# Side-chain substitutions in a minibinder against 5-formyltetrahydrofolate cyclo-ligase

The target was 5-formyltetrahydrofolate cyclo-ligase from Lachnospiraceae.

Target sequence: MSPGRREELSREMAGLLFSCPLYINAKKVFCYVSFRDEAETFHILEESLRRGKRTAVPKVLGKREMEFYYIQNLDQLTPGTFGIPEPAGPPAEEAVPDEDTLIIMPGAAFDCRGNRLGYGGGYYDTYLSRFPLCRRAALCFPEQLIPSVPAEPSDIPAEIIITGKEIIECLPDCQKIR

Starting binder sequence: MPLVFRLPGPLADYDDEELERNIRRFRRVARANGLDLAIRPLDGRIPGRNPPDDMTAREIRRRFGDDVEIVVVRKR

Folding the sequences together gives this model.
């Protein structure tokens, strides 16, 4: 995918997310910081801060250890391990998700039931198993939406997938989102 | 475009255990969807090559080096 197409689709994804009740109603937004060819999240992080949402980003602490930390602005992010932007120094406040929290997650591929192929560390599945009440959204380019992602029993699916062209509701009881 | 998804970064970014776990899972997903796993140079000049399904991560690293990436692509 070209950088120009990635940027365009990422802006469309952000637009769809911002109109979605799941995002509008969330008081806390935990969102990954995009790296390399991931769907870009800086617009989402900026808008969440502008709307007064408690906004947090992940930091890798060790093998399979990840926690979210609140940020006040994007200037706090510096390249961390493997060049992935992380909050500089020890963050002042660890963010713990609850039922008012929307977690926005990345992945290599997704299916329409919300099953996610991660990048092999198990960071999100391990994290989400600790916090069952949070809401879960995924950003997914159209190409990354595939017919089947085989799931492990311990995997926690996304509730919605935003592809830049549409919002896919992965659970039957979710409200319809344009 | 034939690329569907990839394991981010070169093989050098992963230890042998992590790489093996990712390759195993990526092969499983590729098979479930009629897709191919391939090895591709980071500079993209040479088309990717499909390793045999029984080739381990260590064998892939030995034969193709560390400056390649794992991709999943549509079949020709």
């Amino acid at each position: 995918m070209s950088p120009g197409r990635r940027e365009e689709l990422s802006r469309e994804m952000a637009g769809l997310l911002f109109s979605c009740p799941l995002y509008i109603n969330a008081k806390k937004v935990f969102c990954y910081v995009s790296f390399r060819d991931e769907a870009e999240t800086f617009h989402i992080l900026e808008e969440s801060l502008r709307r007064g949402k408690r906004t947090a980003v992940p930091k890798v602490l060790g093998k399979r250890e990840m926690e979210f930390y609140y940020i006040q602005n994007l200037d706090q992010l510096t390249p961390g391990t493997f060049g992935i932007p992380e909050p500089a120094g020890p963050p002042a406040e660890e963010a713990v998700p609850d039922e008012d929290t929307l977690i926005i997650m990345p992945g290599a591929a997704f299916d329409c039931r919300g099953n996610r192929l991660g990048y092999g560390g198990g960071y999100y599945d391990t994290y989400l198993s600790r916090f069952p009440l949070c809401r879960r959204a995924a950003l997914c380019f159209p190409e990354q939406l595939i017919p089947s992602v085989p799931a492990e029993p311990s995997d926690i699916p996304a509730e919605i997938i935003i592809t830049g062209k549409e919002i896919i509701e992965c659970l039957p009881d979710c409200q319809k989102i344009r | 475009m034939p690329l569907v998804f990839r394991l981010p970064g070169p093989l050098a970014d992963y230890d042998d255990e992590e790489l093996e776990r990712n390759i195993r899972r990526f092969r499983r997903v590729a098979r479930a969807n009629g897709l191919d796993l391939a090895i591709r140079p980071l500079d993209g000049r040479i088309p990717g090559r499909n390793p045999p399904d029984d080739m381990t991560a260590r064998e892939i690293r030995r034969r193709f080096g560390d400056d390649v990436e794992i991709v999943v692509v549509r079949k020709r």

All structures and effects reported here came from computational prediction of the interface, not from measurement.

## Round 1. R6F, L7F and R28L

These substitutions replaced binder Arg6, which formed a salt bridge with target Asp37; Leu7, which rested against target Tyr119; and Arg28, which lay on target Pro150 and paired with Glu152. Predicted binding was greatly reduced relative to the starting design, and the variant could not be placed reliably. Trading charge pairs for hydrophobic side chains may have contributed.

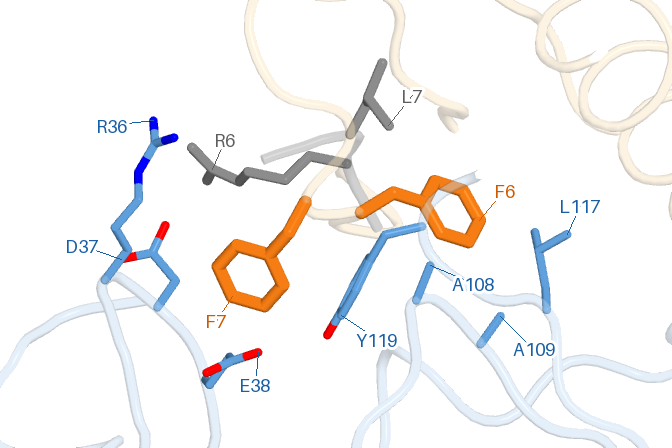
R6F and L7F near target Asp37 and Tyr119, with old side chains in gray, new ones in orange and target residues in blue. In every panel, a dashed line is a polar contact in that particular model; the text goes by what most predictions agree on, which may be fewer bonds.

## Round 2. R6H, P8L and R25V

Binder Arg6, the partner of target Asp37, was changed along with Pro8, which contacted target Tyr119, and Arg25, which only grazed target Arg116, Leu117 and Asp155. The variant scored below the running best. The new side chains made only marginal contact, and the binder shifted. Its Arg40 took over the pairing with target Asp37, but its Arg28 lost the bridge to target Glu152 and its Ala32 left target Pro150, losses that perhaps outweighed the gains.

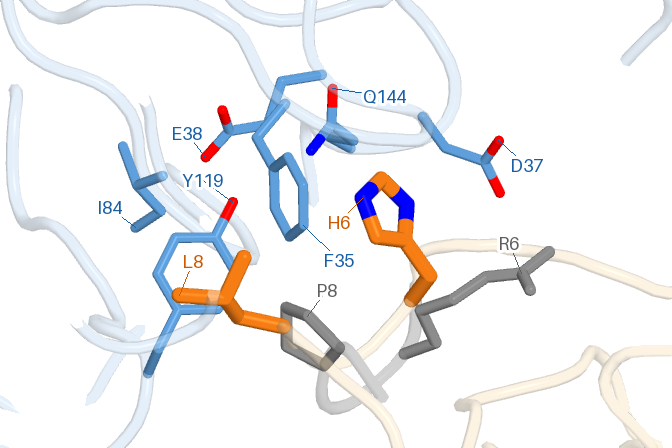
R6H and P8L with target Asp37, Glu38 and Tyr119.

## Round 3. F5L, D15S and R25K

In the binder's first strand, Phe5 sat against target Ala108, Ala109 and Leu117. It was replaced together with Asp15, which paired with target Lys63, and the lightly engaged Arg25. The calculation strongly disfavored this combination and gave no dependable binding geometry. A smaller hydrophobic side chain and a missing negative charge were both plausible causes.

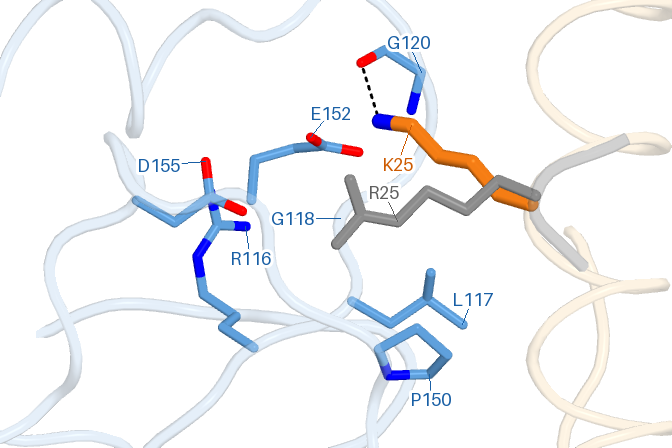
R25K beside target Arg116, Leu117 and Asp155.

## Round 4. F5L, R21L and R25H

F5L was next combined with changes at binder Arg25 and Arg21, the latter a hydrogen-bond donor to the backbone of target Gly120. The result was a far poorer predicted binder than the running best, with no well-defined position on the target. The recurrence of F5L suggested that leucine could not cover the target's Ala108, Ala109 and Leu117 as the ring had, although it was never tested alone.

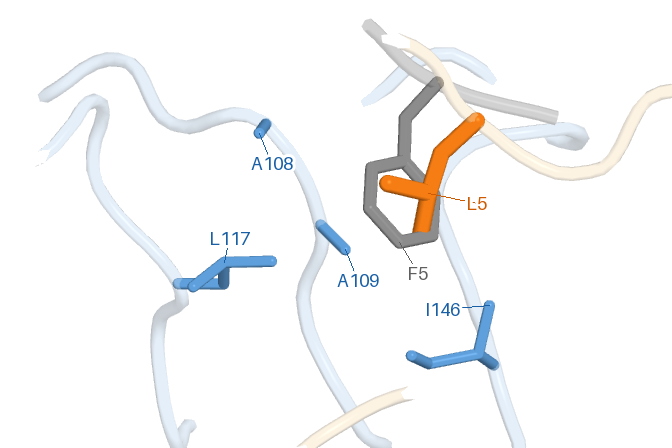
F5L facing target Ala108, Ala109, Leu117 and Ile146.

## Round 5. F5Y, A32V and N33Y

Here binder Phe5 gained a hydroxyl, and two helix residues were enlarged: Ala32, which touched target Pro150, and Asn33, which lay along target Ile146 to Ser148 and hydrogen-bonded to the Ser148 backbone. Predicted binding fell far below that of the running best. No trustworthy complex emerged, so a polar group in a nonpolar site, crowding and a lost hydrogen bond all remained possible explanations.

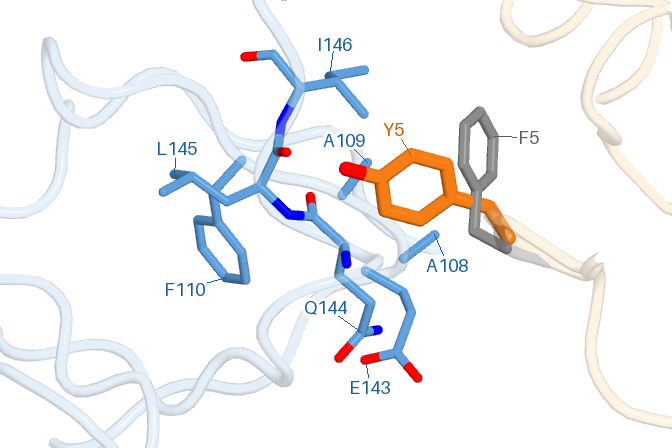
F5Y, superimposed on the earlier design's pose, near target Ala108, Ala109 and Ile146.

## Round 6. P8R, F26Y and L37F

Before these substitutions, binder Pro8 leaned on target Tyr119, Phe26 lay against target Leu117, and Leu37 had no persistent target contact. Predicted binding was improved, and the variant became the running best, with all three changes carried forward.

Arg8 kept the contact with target Tyr119, formed a backbone-to-backbone hydrogen bond with it, and paired with target Glu38. Unlike proline, arginine offers both a backbone NH and a positive charge. Tyr26 stayed on target Leu117 and added a hydrogen bond to the Gly118 backbone. Elsewhere, binder Tyr14 engaged target Tyr119 and Gly120, and binder Glu18 settled against target Lys63, while binder Asp13 lost its bridge to target Arg36. Adding polar bonds without giving up packing probably helped, but no single substitution could be credited.

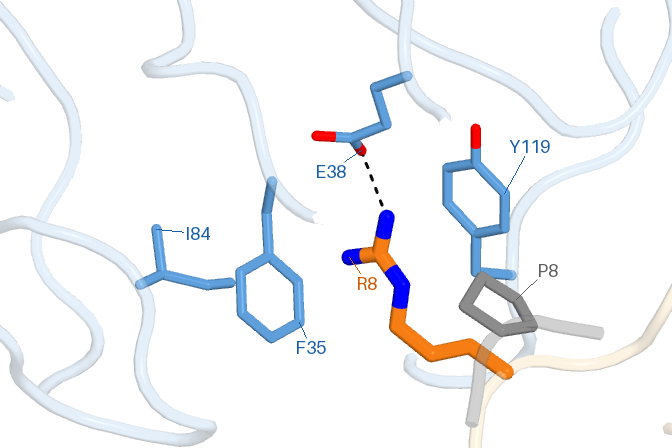
P8R among target Phe35, Glu38, Ile84 and Tyr119.

## Round 7. E18F, R25Y and V29I

In the new running best, binder Arg25 was closely engaged: it lay on target Leu117, hydrogen-bonded to the Pro150 backbone and formed salt bridges with Glu152 and Asp155. It was replaced along with binder Glu18, the partner of target Lys63, and Val29, which touched target Leu117. The variant was predicted to bind more weakly.

Phe18 met target Gly120 and Gly121, Tyr25 retained only target Leu117, and Ile29 extended to target Pro150. The binder shifted, and its Arg8 and Tyr14 lost their hydrogen bonds to target Tyr119. The new contacts apparently did not repay the lost polar ones.

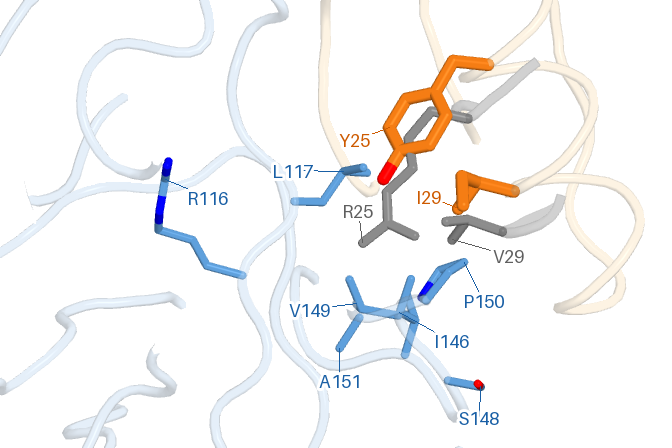
R25Y and V29I near target Leu117 and Pro150.

## Round 8. R8M, R21Y and Y26V

This round removed binder Arg8, bonded to target Glu38 and Tyr119; Arg21, now close to the like charge of target Arg64; and Tyr26, which engaged target Leu117 and Gly118. Predicted binding was reduced. Met8 lay against target Arg36, Glu38 and Tyr119 without the former polar bonds, while Tyr21 and Val26 only brushed the target. Any relief of repulsion at position 21 seemed insufficient to offset the losses at 8 and 26.

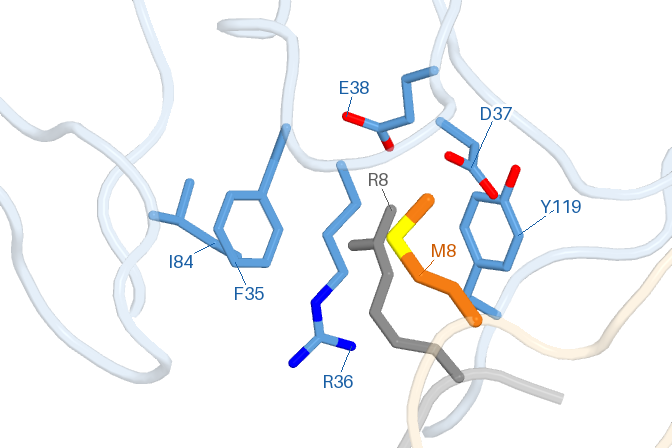
R8M with target Arg36, Glu38 and Tyr119.

## Round 9. R21K, R25A and A32G

Three side chains of the binder's first helix were shortened: Arg21 near target Arg64, Arg25 at target Glu152 and Asp155, and Ala32 on target Pro150. The calculation disfavored the variant. None of the replacements held a steady contact. Loss of the Arg25 network was a likely cause, though glycine at 32 also removed a contact and may have loosened the helix.

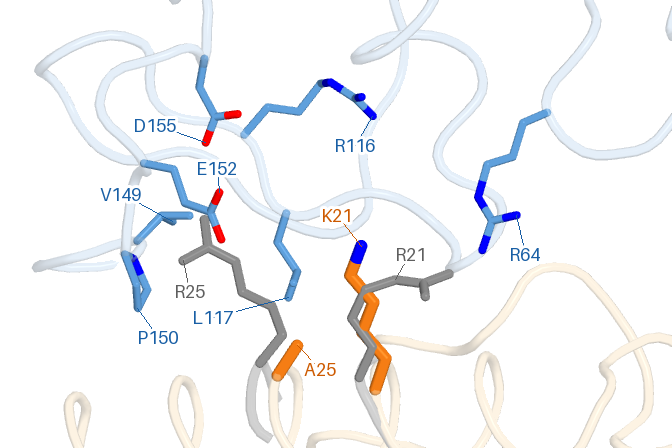
R25A and R21K with target Arg64, Glu152 and Asp155.

## Round 10. R6F, Y14M and R25A

R25A was now joined by changes at binder Arg6, which paired with target Asp37, and Tyr14, which hydrogen-bonded to the target's Tyr119 backbone and covered Gly120. This design scored far below the running best. Phe6 and Ala25 made glancing contacts, Met14 made no lasting one, and in the shifted complex binder Glu18 parted from target Lys63. The drop, larger than in round 9, may have reflected the loss of several separate polar anchors at once.

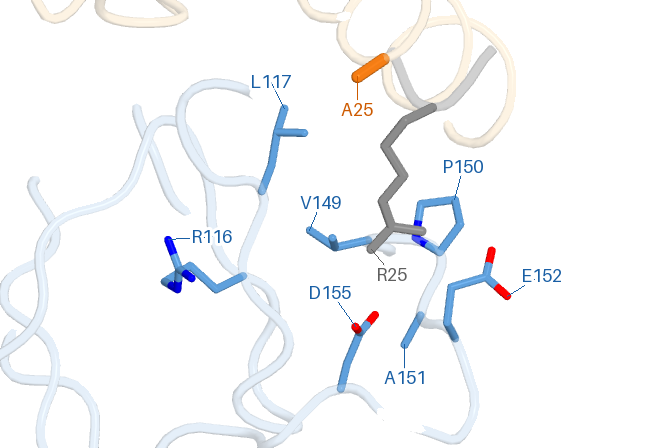
R25A opposite target Leu117, Pro150, Glu152 and Asp155.

## Round 11. R63Q

Arg63, in the binder's second helix, had no sustained contact with the target. With glutamine there, the design was a poorer predicted binder. Gln63 made no steady contact either, so the contacts did not explain the result.

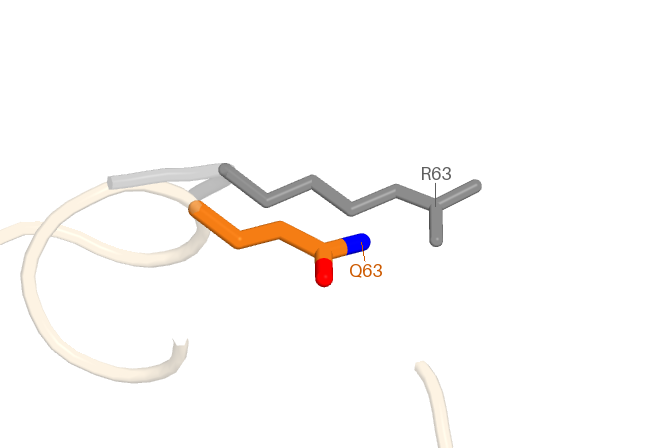
R63Q, with no target residue near enough to be drawn.

## Round 12. F5L, E18R and R28Y

In the running best, binder Phe5 contacted target Ala108, Ala109, Leu117 and Ile146, Glu18 paired with target Lys63, and Arg28 rested on target Pro150. With all three replaced, the binder was predicted to bind much more weakly.

Leu5 reached only target Ala108, Arg18 brought a positive charge near target Arg64, and Tyr28 remained on target Pro150. The bridges from binder Asp15 to target Lys63 and from binder Arg25 to target Glu152 also disappeared. Poorer hydrophobic coverage and charge reversal beside a basic loop probably both contributed.

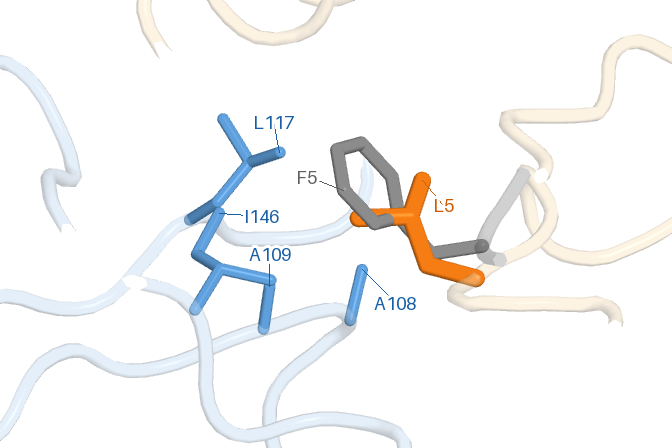
F5L beside target Ala108, Ala109, Leu117 and Ile146.

## Round 13. L7M

Binder Leu7, a loop residue in slight contact with target Tyr119 and Gly120, became methionine. Predicted binding was essentially unchanged, and the substitution was not kept. Met7 skimmed the same residues, consistent with a peripheral position that accepted either hydrophobic side chain.

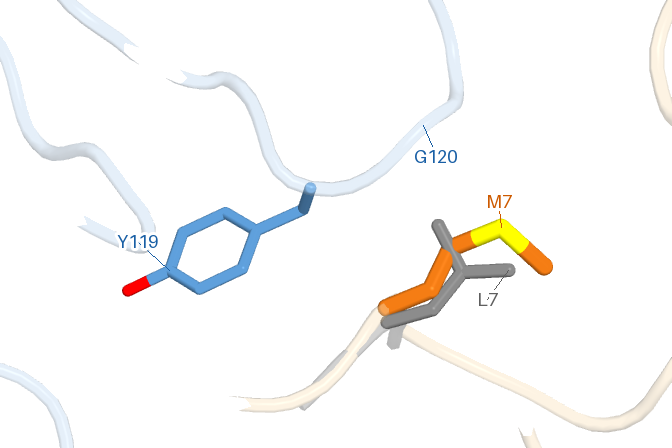
L7M next to target Tyr119 and Gly120.

## Round 14. M1G

The binder's N-terminal Met1, which had no stable target contact, was changed to glycine. The calculation favored this variant, and it became the running best. Gly1 was no more engaged than Met1 had been, leaving the gain without an explanation at the interface.

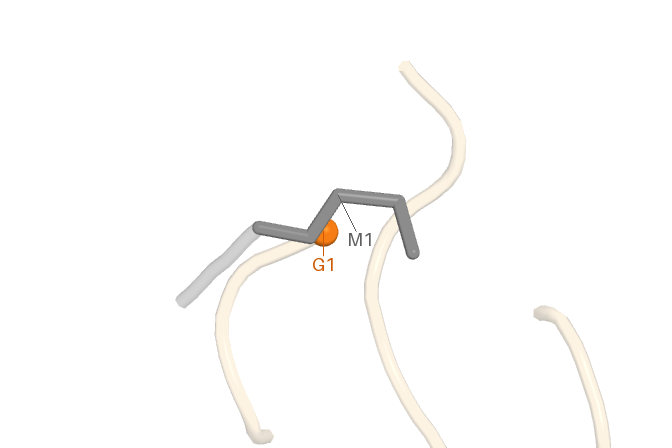
M1G, with no target residue within drawing range.

## Round 15. F64Y

A hydroxyl was added to Phe64, a residue of the binder's second helix without regular target contact. The variant scored about level with the running best and was not carried forward. Tyr64 likewise found no partner on the target, which probably accounted for the lack of effect.

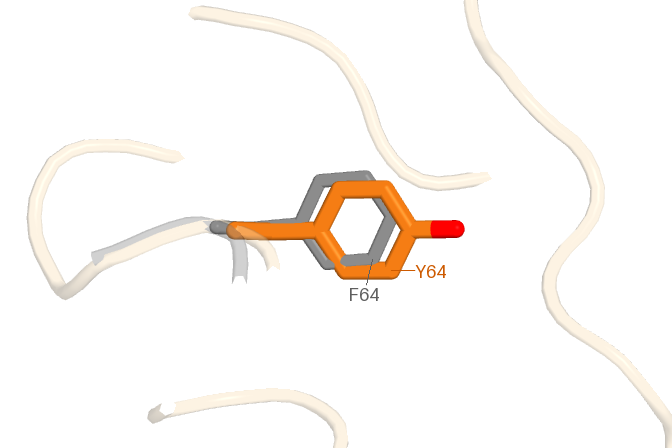
F64Y, with no target residue close enough to appear.

## Round 16. G48R

Binder Gly48, in a loop and without consistent target contact, became arginine. Predicted binding stayed about the same, and the running best was retained. Arg48 formed no lasting contact, suggesting that the added charge had nothing on the target to pair with.

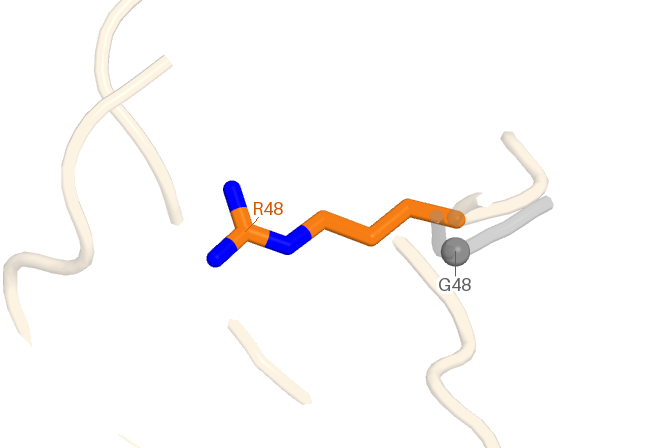
G48R, with no target residue near enough to be shown.

## The final design and the target's preferences

The overall best design carried P8R, F26Y and L37F from round 6 and M1G from round 14. It was predicted to bind far more tightly than the starting design, with a confidently modelled interface.

Final binder sequence: GPLVFRLRGPLADYDDEELERNIRRYRRVARANGLDFAIRPLDGRIPGRNPPDDMTAREIRRRFGDDVEIVVVRKR

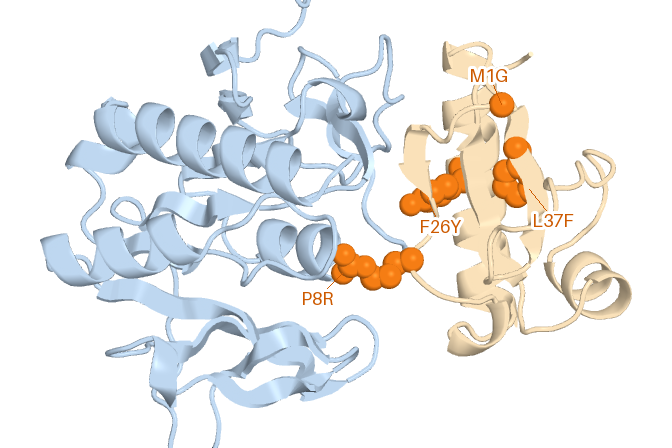
The whole final complex, with the target in pale blue, the binder in pale orange and the side chains that differ from the start as orange spheres.

The predictions favored a binder that covered the hydrophobic surface around target Leu117. Binder Phe5 spanned that residue, Ala108 and Ala109, supported by binder Tyr26 and Val29, while binder Arg28 and the small Ala32 lay against target Pro150. They also favored hydrogen-bonding groups facing the target's loop backbones: binder Arg8, Tyr14, Asn22 and Tyr26 along target Gly118 to Gly120, and binder Asn33 at target Ser148.

The preferred charges complemented the target locally. Arginines at binder positions 8, 25 and 28 met target Glu38, Glu152 and Asp155, whereas acidic residues at 15 and 18 met target Lys63.

The calculation disfavored combinations that replaced Phe5 with leucine or tyrosine, shrank Tyr26, exchanged salt-bridging residues for uncharged ones, or put a positive charge at position 18. Because these changes came in groups, their individual costs remained inferences, and the effects of R63Q and M1G showed that predicted binding could also move without any evident change in contacts.